The starting design is a 68-residue minibinder that lies against a PIN domain-containing protein from Cyanophyceae, with its second helix along a largely helical surface and its third helix alongside. The structures and outcomes described here all come from computational prediction, and no binding has been measured.

The target sequence is: MTVSLRCVIDTNICIKLFVADLLTSKVNQLFTHLDDPSVEFFVPDLFYIECANVLWKYVRANLYTAEQVKADLSDLKALRFQVISTKDLISNAVQIGLDYGITAYDGCYVALSEQVKAPLLTLDERLVNSLTGSRFDVRLFTTFSLK

The starting binder sequence is: MLSLKEKFDIAERKAKEIKSEKGKEEIGRILLILLRQYKRQVEKNPDNISDQEIEDLDFIYNMVQKFD

In the middle of helix 2, the binder's I30 and I33 cover a hydrophobic patch that includes target F18, F31 and L79. Ion pairs flank it: binder E26 meets target R80 on one side, and on the other R36 meets target D72 and D75, with R40 sharing D72. From helix 3, F59 and M63 rest against target T32. Each mutant is made from the working design, the best so far, and compared with it. All mutations are in the binder.

R36D is predicted to be very harmful. The helix 2 arginine forms salt bridges with target D72 and D75, whereas the mutant cannot be placed on the target with confidence. An aspartate here would face both carboxylates, so repulsion probably compounds the loss of the ion pairs.

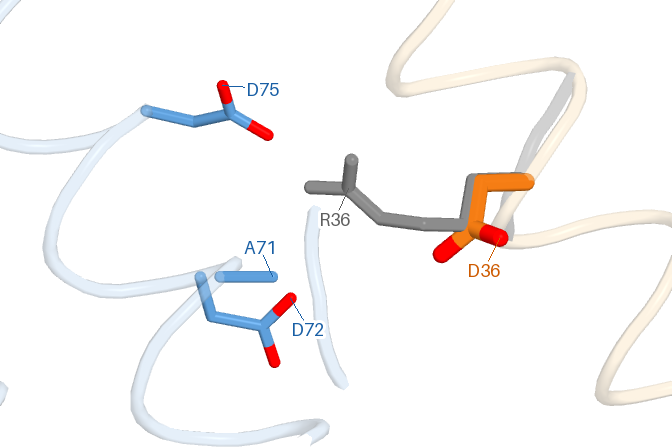
R36D is laid onto the earlier design's pose near target A71, D72 and D75, with the old side chain gray, the new one orange and target residues blue. Only one of the repeated predictions is pictured each time, with dashes for its possible hydrogen bonds; the text follows the consensus of the predictions, so the two can differ.

R29K leaves predicted binding about the same. The arginine leans on target A78 from helix 2, and the lysine only grazes it. With the positive charge preserved, the looser contact seems to cost little. R29 stays.

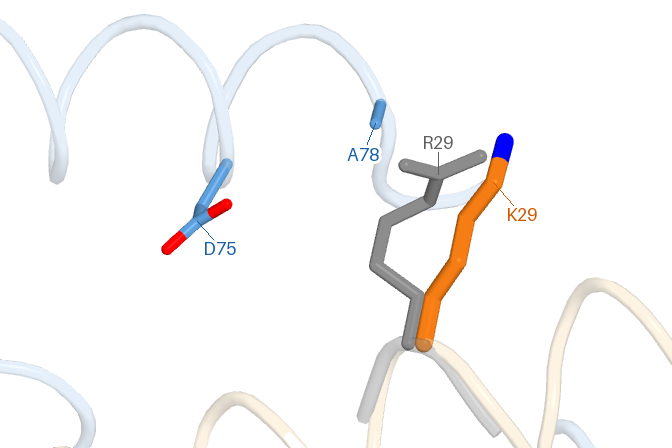
R29K is shown with target D75 and A78.

E26Q is superior by the score. Glutamine gives up the salt bridge to target R80 but keeps the hydrogen bond to its backbone, adds one to the backbone of target A78, and lies against target L79. An amide can donate hydrogen bonds as well as accept them, which may suit this exposed main chain. Elsewhere, R29 reaches target D75 and F67 reaches target D35, while F59 leaves target N28 and Q29. This mutant becomes the working design.

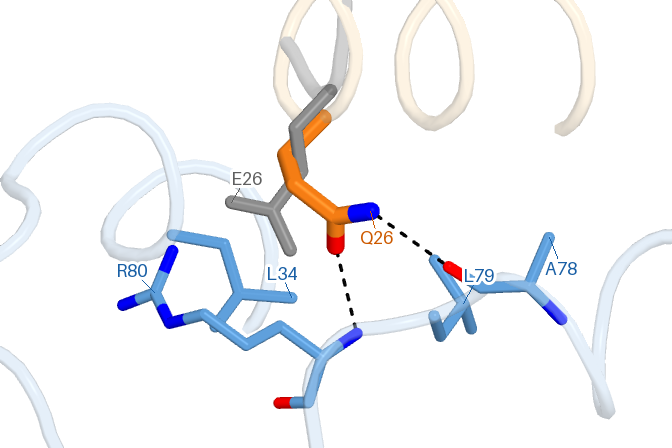
E26Q is shown with target L34, A78, L79 and R80.

With Q37A, predicted binding is much weaker. The helix 2 glutamine hydrogen-bonds to the backbone of target K16 and L17; alanine offers only a nonpolar contact with target F18. The far end of the helix also rearranges, as Q26 moves from target R80 to D35 and the binder's K24 loses its salt bridge to target D35. In this background, the glutamine appears to help hold the helix in place.

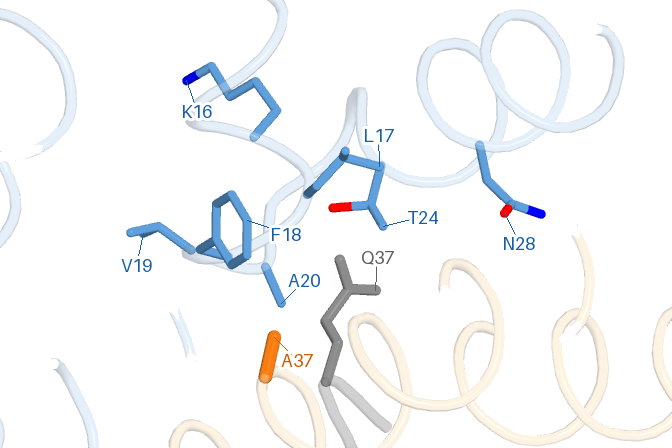
Q37A is shown with target K16, L17, F18, A20 and N28.

Q26R is far inferior by the score. The glutamine's hydrogen bonds to the backbone of target A78 and R80 disappear, and the new positive charge sits close to that of R80. Both effects plausibly contribute, and the K24 salt bridge to target D35 is lost too.

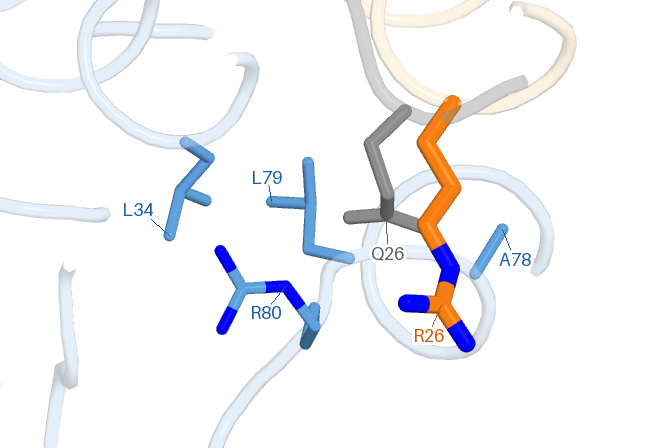
Q26R is shown with target A78, L79 and R80.

K24S/I27V/Q37E is predicted to be severely harmful. No reliable complex emerges, so only the old contacts can be described: loop residue K24 pairs with target D35, I27 lies on target T32 and D35, and Q37 bonds to the target backbone. Glutamate lacks the amide's donor group, but the blame cannot be divided among the mutations.

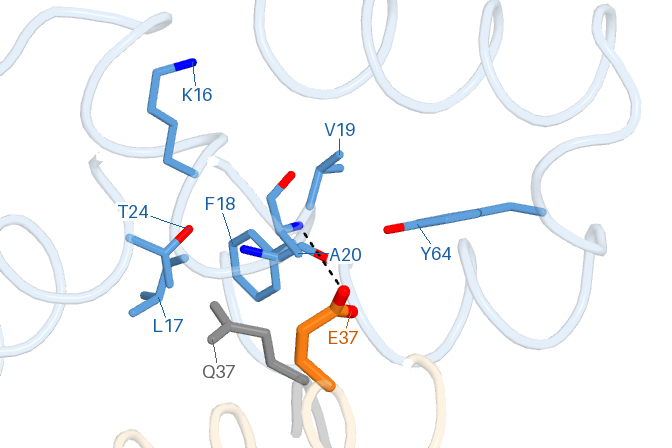
Q37E is shown with target K16, L17, F18 and A20.

F59Q is predicted to be harmless. The helix 3 ring rests on target T32, while the glutamine merely brushes target S25. F67 takes up contact with target T32, which may compensate, though I30 loses its own. With no net gain, F59 is retained.

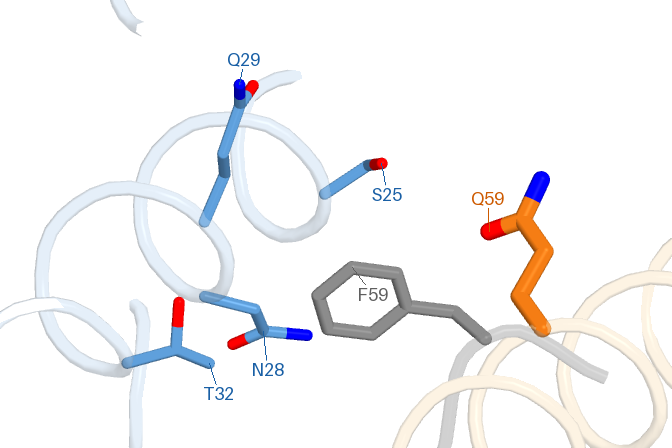
F59Q is shown with target S25, N28, Q29 and T32.

Q26L/I27V/R29E is predicted to bind far more weakly, and its placement is uncertain. Leucine cannot make the side-chain hydrogen bonds of Q26, and valine shortens the side chain facing target T32 and D35. Glutamate reverses the charge of R29, which in the working design pairs with target D75. Any of these could contribute.

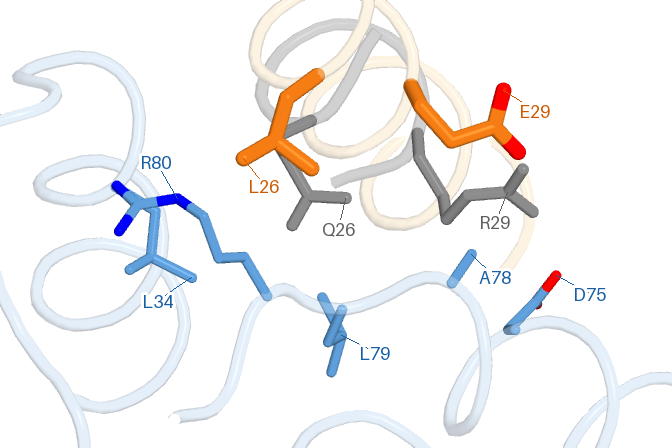
Q26L and R29E are shown with target D75, A78, L79 and R80.

Q26D/I33E/R36I is also far inferior by the score, with no dependable binding geometry. It removes the amide at 26 and the R36 salt bridges. It also puts a carboxylate where I33 nestles among target L17, F18, D75 and L79. Burying an acid beside an aspartate should be costly, although that effect is not isolated.

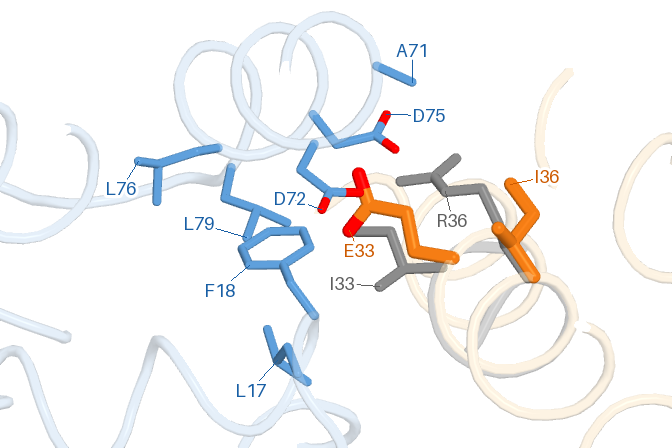
I33E and R36I are laid onto the earlier design's pose near target L17, F18, D72, D75 and L79.

K22P/I30V/D56L is predicted to be helpful. Loop position 22 has no lasting contact with the target in either form. Valine at 30 keeps target F31 and T32 but no longer reaches L79, and position 56 on helix 3 trades a glancing contact with target S25 for one with N28. The contacts do not explain the gain. All three mutations enter the working design.

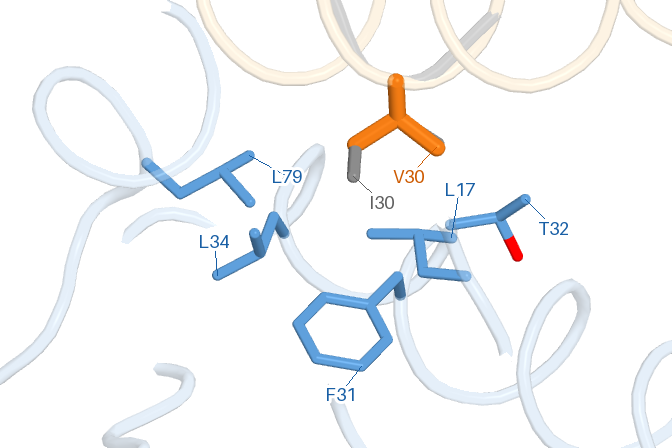
I30V is shown with target F31, T32 and L79.

For K24L/L34Q/F59S, predicted binding falls sharply. Leucine at 24 cannot form the salt bridge with target D35, and serine at 59 leaves target T32. Glutamine at 34 still touches target N28, but Q37 loses a hydrogen bond to that residue. The cost may come from several anchors loosening together.

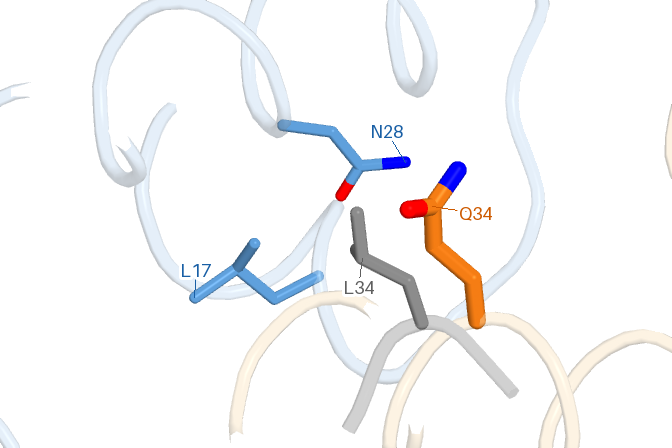
L34Q is shown with target L17 and N28.

Q26Y/I27L/L34F is predicted to bind much more weakly. Tyrosine touches target R80 without the glutamine's bonds to the backbone, and leucine at 27 keeps target D35 but loses T32. Phenylalanine at 34 spreads onto target L17 and T32, while V30 and I33 lose contact with target T32 and L79, respectively. The larger rings may be displacing the helix.

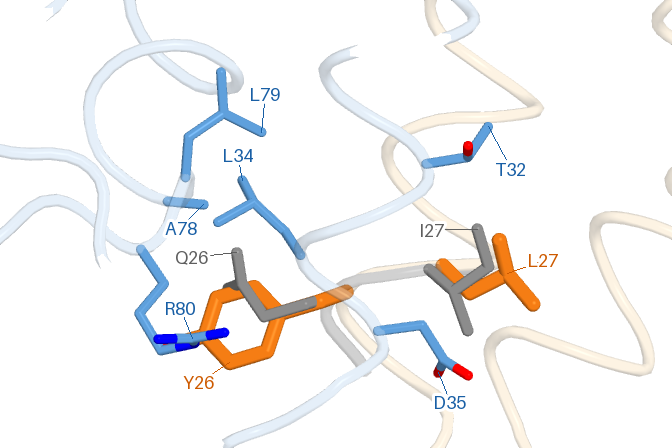
Q26Y and I27L are shown with target T32, D35, A78, L79 and R80.

Q26R/Q37K/Q41D is far inferior by the score. Arginine bonds to the backbone of target L79 in place of A78 and R80, and aspartate at 41 slackens the contact with target A20. Lysine at 37 fits extensively, hydrogen-bonding to target N28 and the backbone of K16 and L17. Q26R is suspect, having fared badly alone, but the new contacts do not clearly account for the loss.

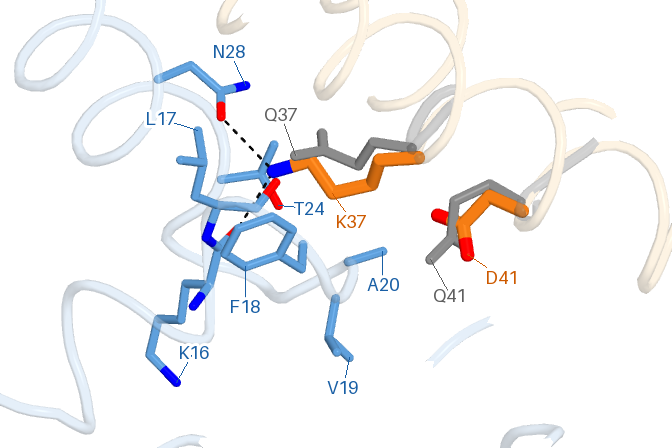
Q37K and Q41D are shown with target K16, L17, A20 and N28.

With I33M/L34M/Q37A, predicted binding is stronger. The methionines keep their predecessors' partners: target L17, F18, D75 and L79 for position 33, and target N28 for 34. Alanine exchanges the glutamine's hydrogen bonds for contact with target F18. On helix 3, Q52 gains contacts with target D21 and L22, and L56 with target T24.

Q37A alone was predicted to be very harmful in an earlier background, so its effect evidently depends on context. Flexible methionines beside a small alanine may let the helices settle differently. The three mutations are carried forward together.

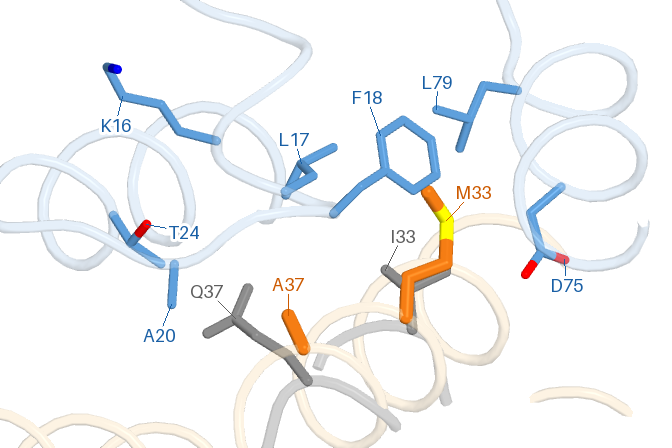
I33M and Q37A are shown with target L17, F18, D75 and L79.

I10K/M33I/R40Y makes no appreciable difference to the score. Position 10, on helix 1, stays clear of the target, and isoleucine at 33 has the same neighbors as methionine. Tyrosine at 40 gives up the salt bridge to target D72 and the bond to the backbone of target Q68, lying against target Y64 and Q68. That ion pair seems dispensable here. The working design is unchanged.

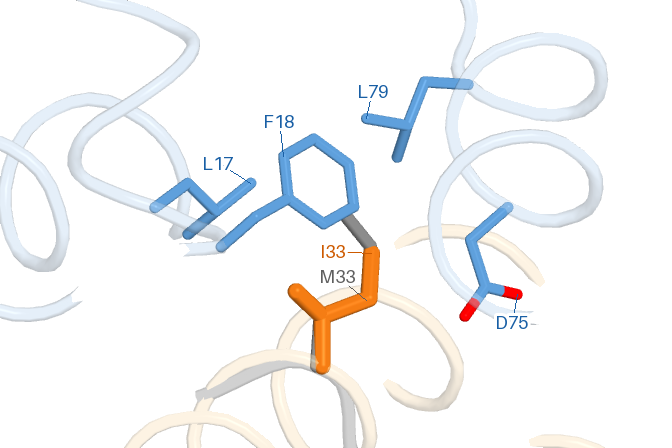
M33I is shown with target L17, F18, D75 and L79.

K24H/R40Y/E43G is predicted to be harmful. Histidine reduces the salt bridge with target D35 to a hydrogen bond, and tyrosine again forgoes target D72, this time reaching target L63. Position 43 has no persistent target contact, but glycine can destabilize a helix. Since R40Y was tolerated in the previous combination, suspicion leans toward the other mutations.

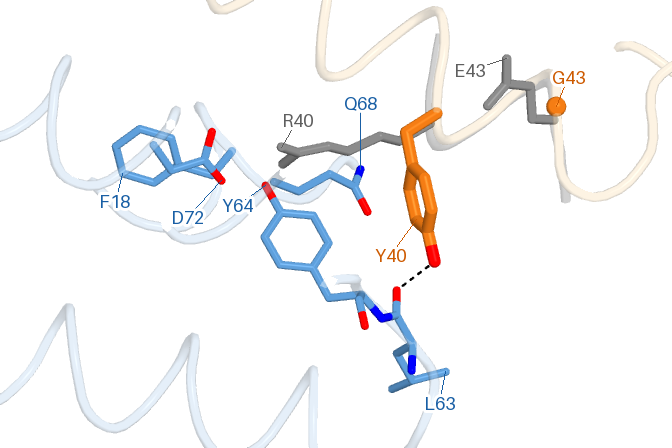
R40Y and E43G are shown with target L63, Y64, Q68 and D72.

R29L/M34N/L56E is predicted to bind far more weakly. Leucine at 29 adds contact with target L79 but cannot form the salt bridge to target D75, while asparagine at 34 remains against target N28. Glutamate at 56 leaves target T24 and S25 and hovers near the acidic D21. The K24 salt bridge and the F59 contact with target T32 also vanish, suggesting a broad disturbance.

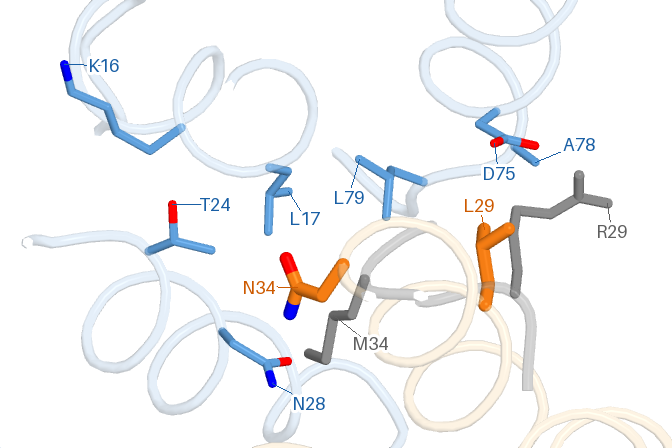
R29L and M34N are shown with target N28, D75, A78 and L79.

Q52N is neutral by the score. The shorter amide still touches target L22 but loses the hydrogen bonds to the backbone of target D21 and L22, which therefore seem to contribute little. Q52 stays.

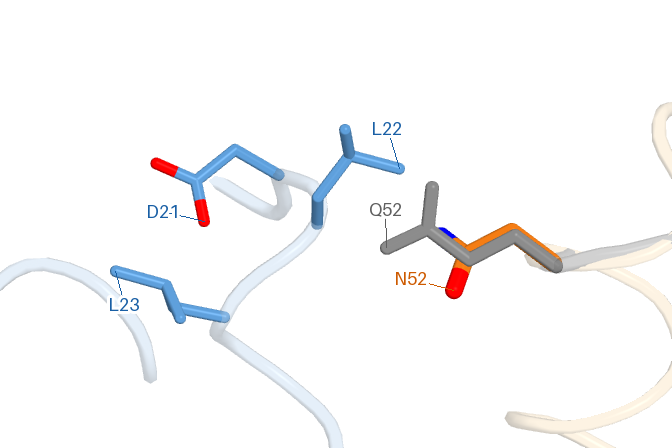
Q52N is shown with target D21, L22 and L23.

R40K is predicted to be harmless. Lysine preserves the salt bridge to target D72 and the contact with target Y64, while the hydrogen bond moves from the backbone of target Q68 to that of F18. Either cation appears to serve, and R40 is retained.

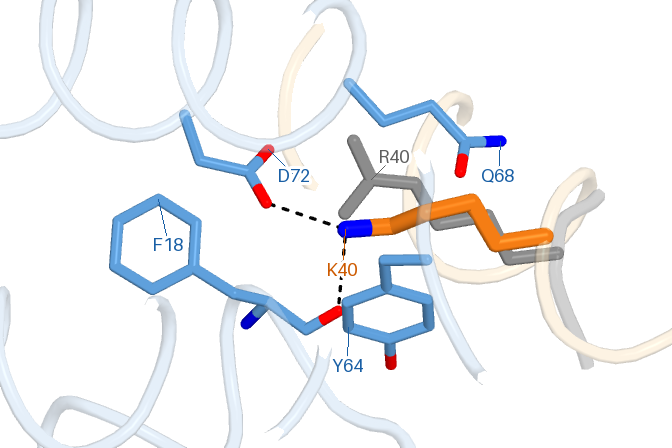
R40K is shown with target F18, Y64, Q68 and D72.

The best design overall carries K22P/E26Q/I30V/I33M/L34M/Q37A/D56L. It is far superior to the start by the score, and its interface is predicted with confidence.

Its sequence is: MLSLKEKFDIAERKAKEIKSEPGKEQIGRVLLMMLRAYKRQVEKNPDNISDQEIELLDFIYNMVQKFD

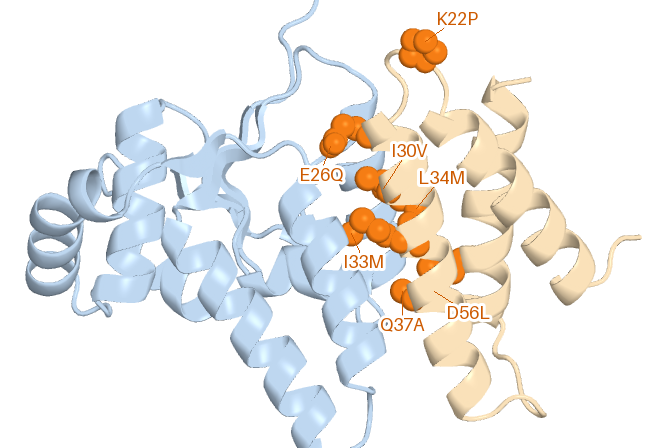
The final complex shows the target in pale blue and the binder in pale orange, with side chains that differ from the start as orange spheres.

Against this target, the predictions favor a hydrophobic center on helix 2 with matched polar groups around it. Methionine or isoleucine at binder position 33 covers target L17, F18 and L79, supported by I27, V30 and M34. Glutamine is the preferred residue tried at 26, where it bonds to the backbone of target A78 and R80. Positive charge is favored at 36, facing target D72 and D75, and less certainly at 29 and 24, facing target D75 and D35.

Position 40 accepts arginine, lysine or, in one combination, tyrosine, and helix 3 tolerates asparagine at 52 and glutamine at 59. Alanine at 37 is favored only in the company of other changes. The predictions argue most directly against an acid at 36 and arginine at 26. On the weaker evidence of combined mutations, they also disfavor acids at 29, 33 and 56, and polar amides at 34.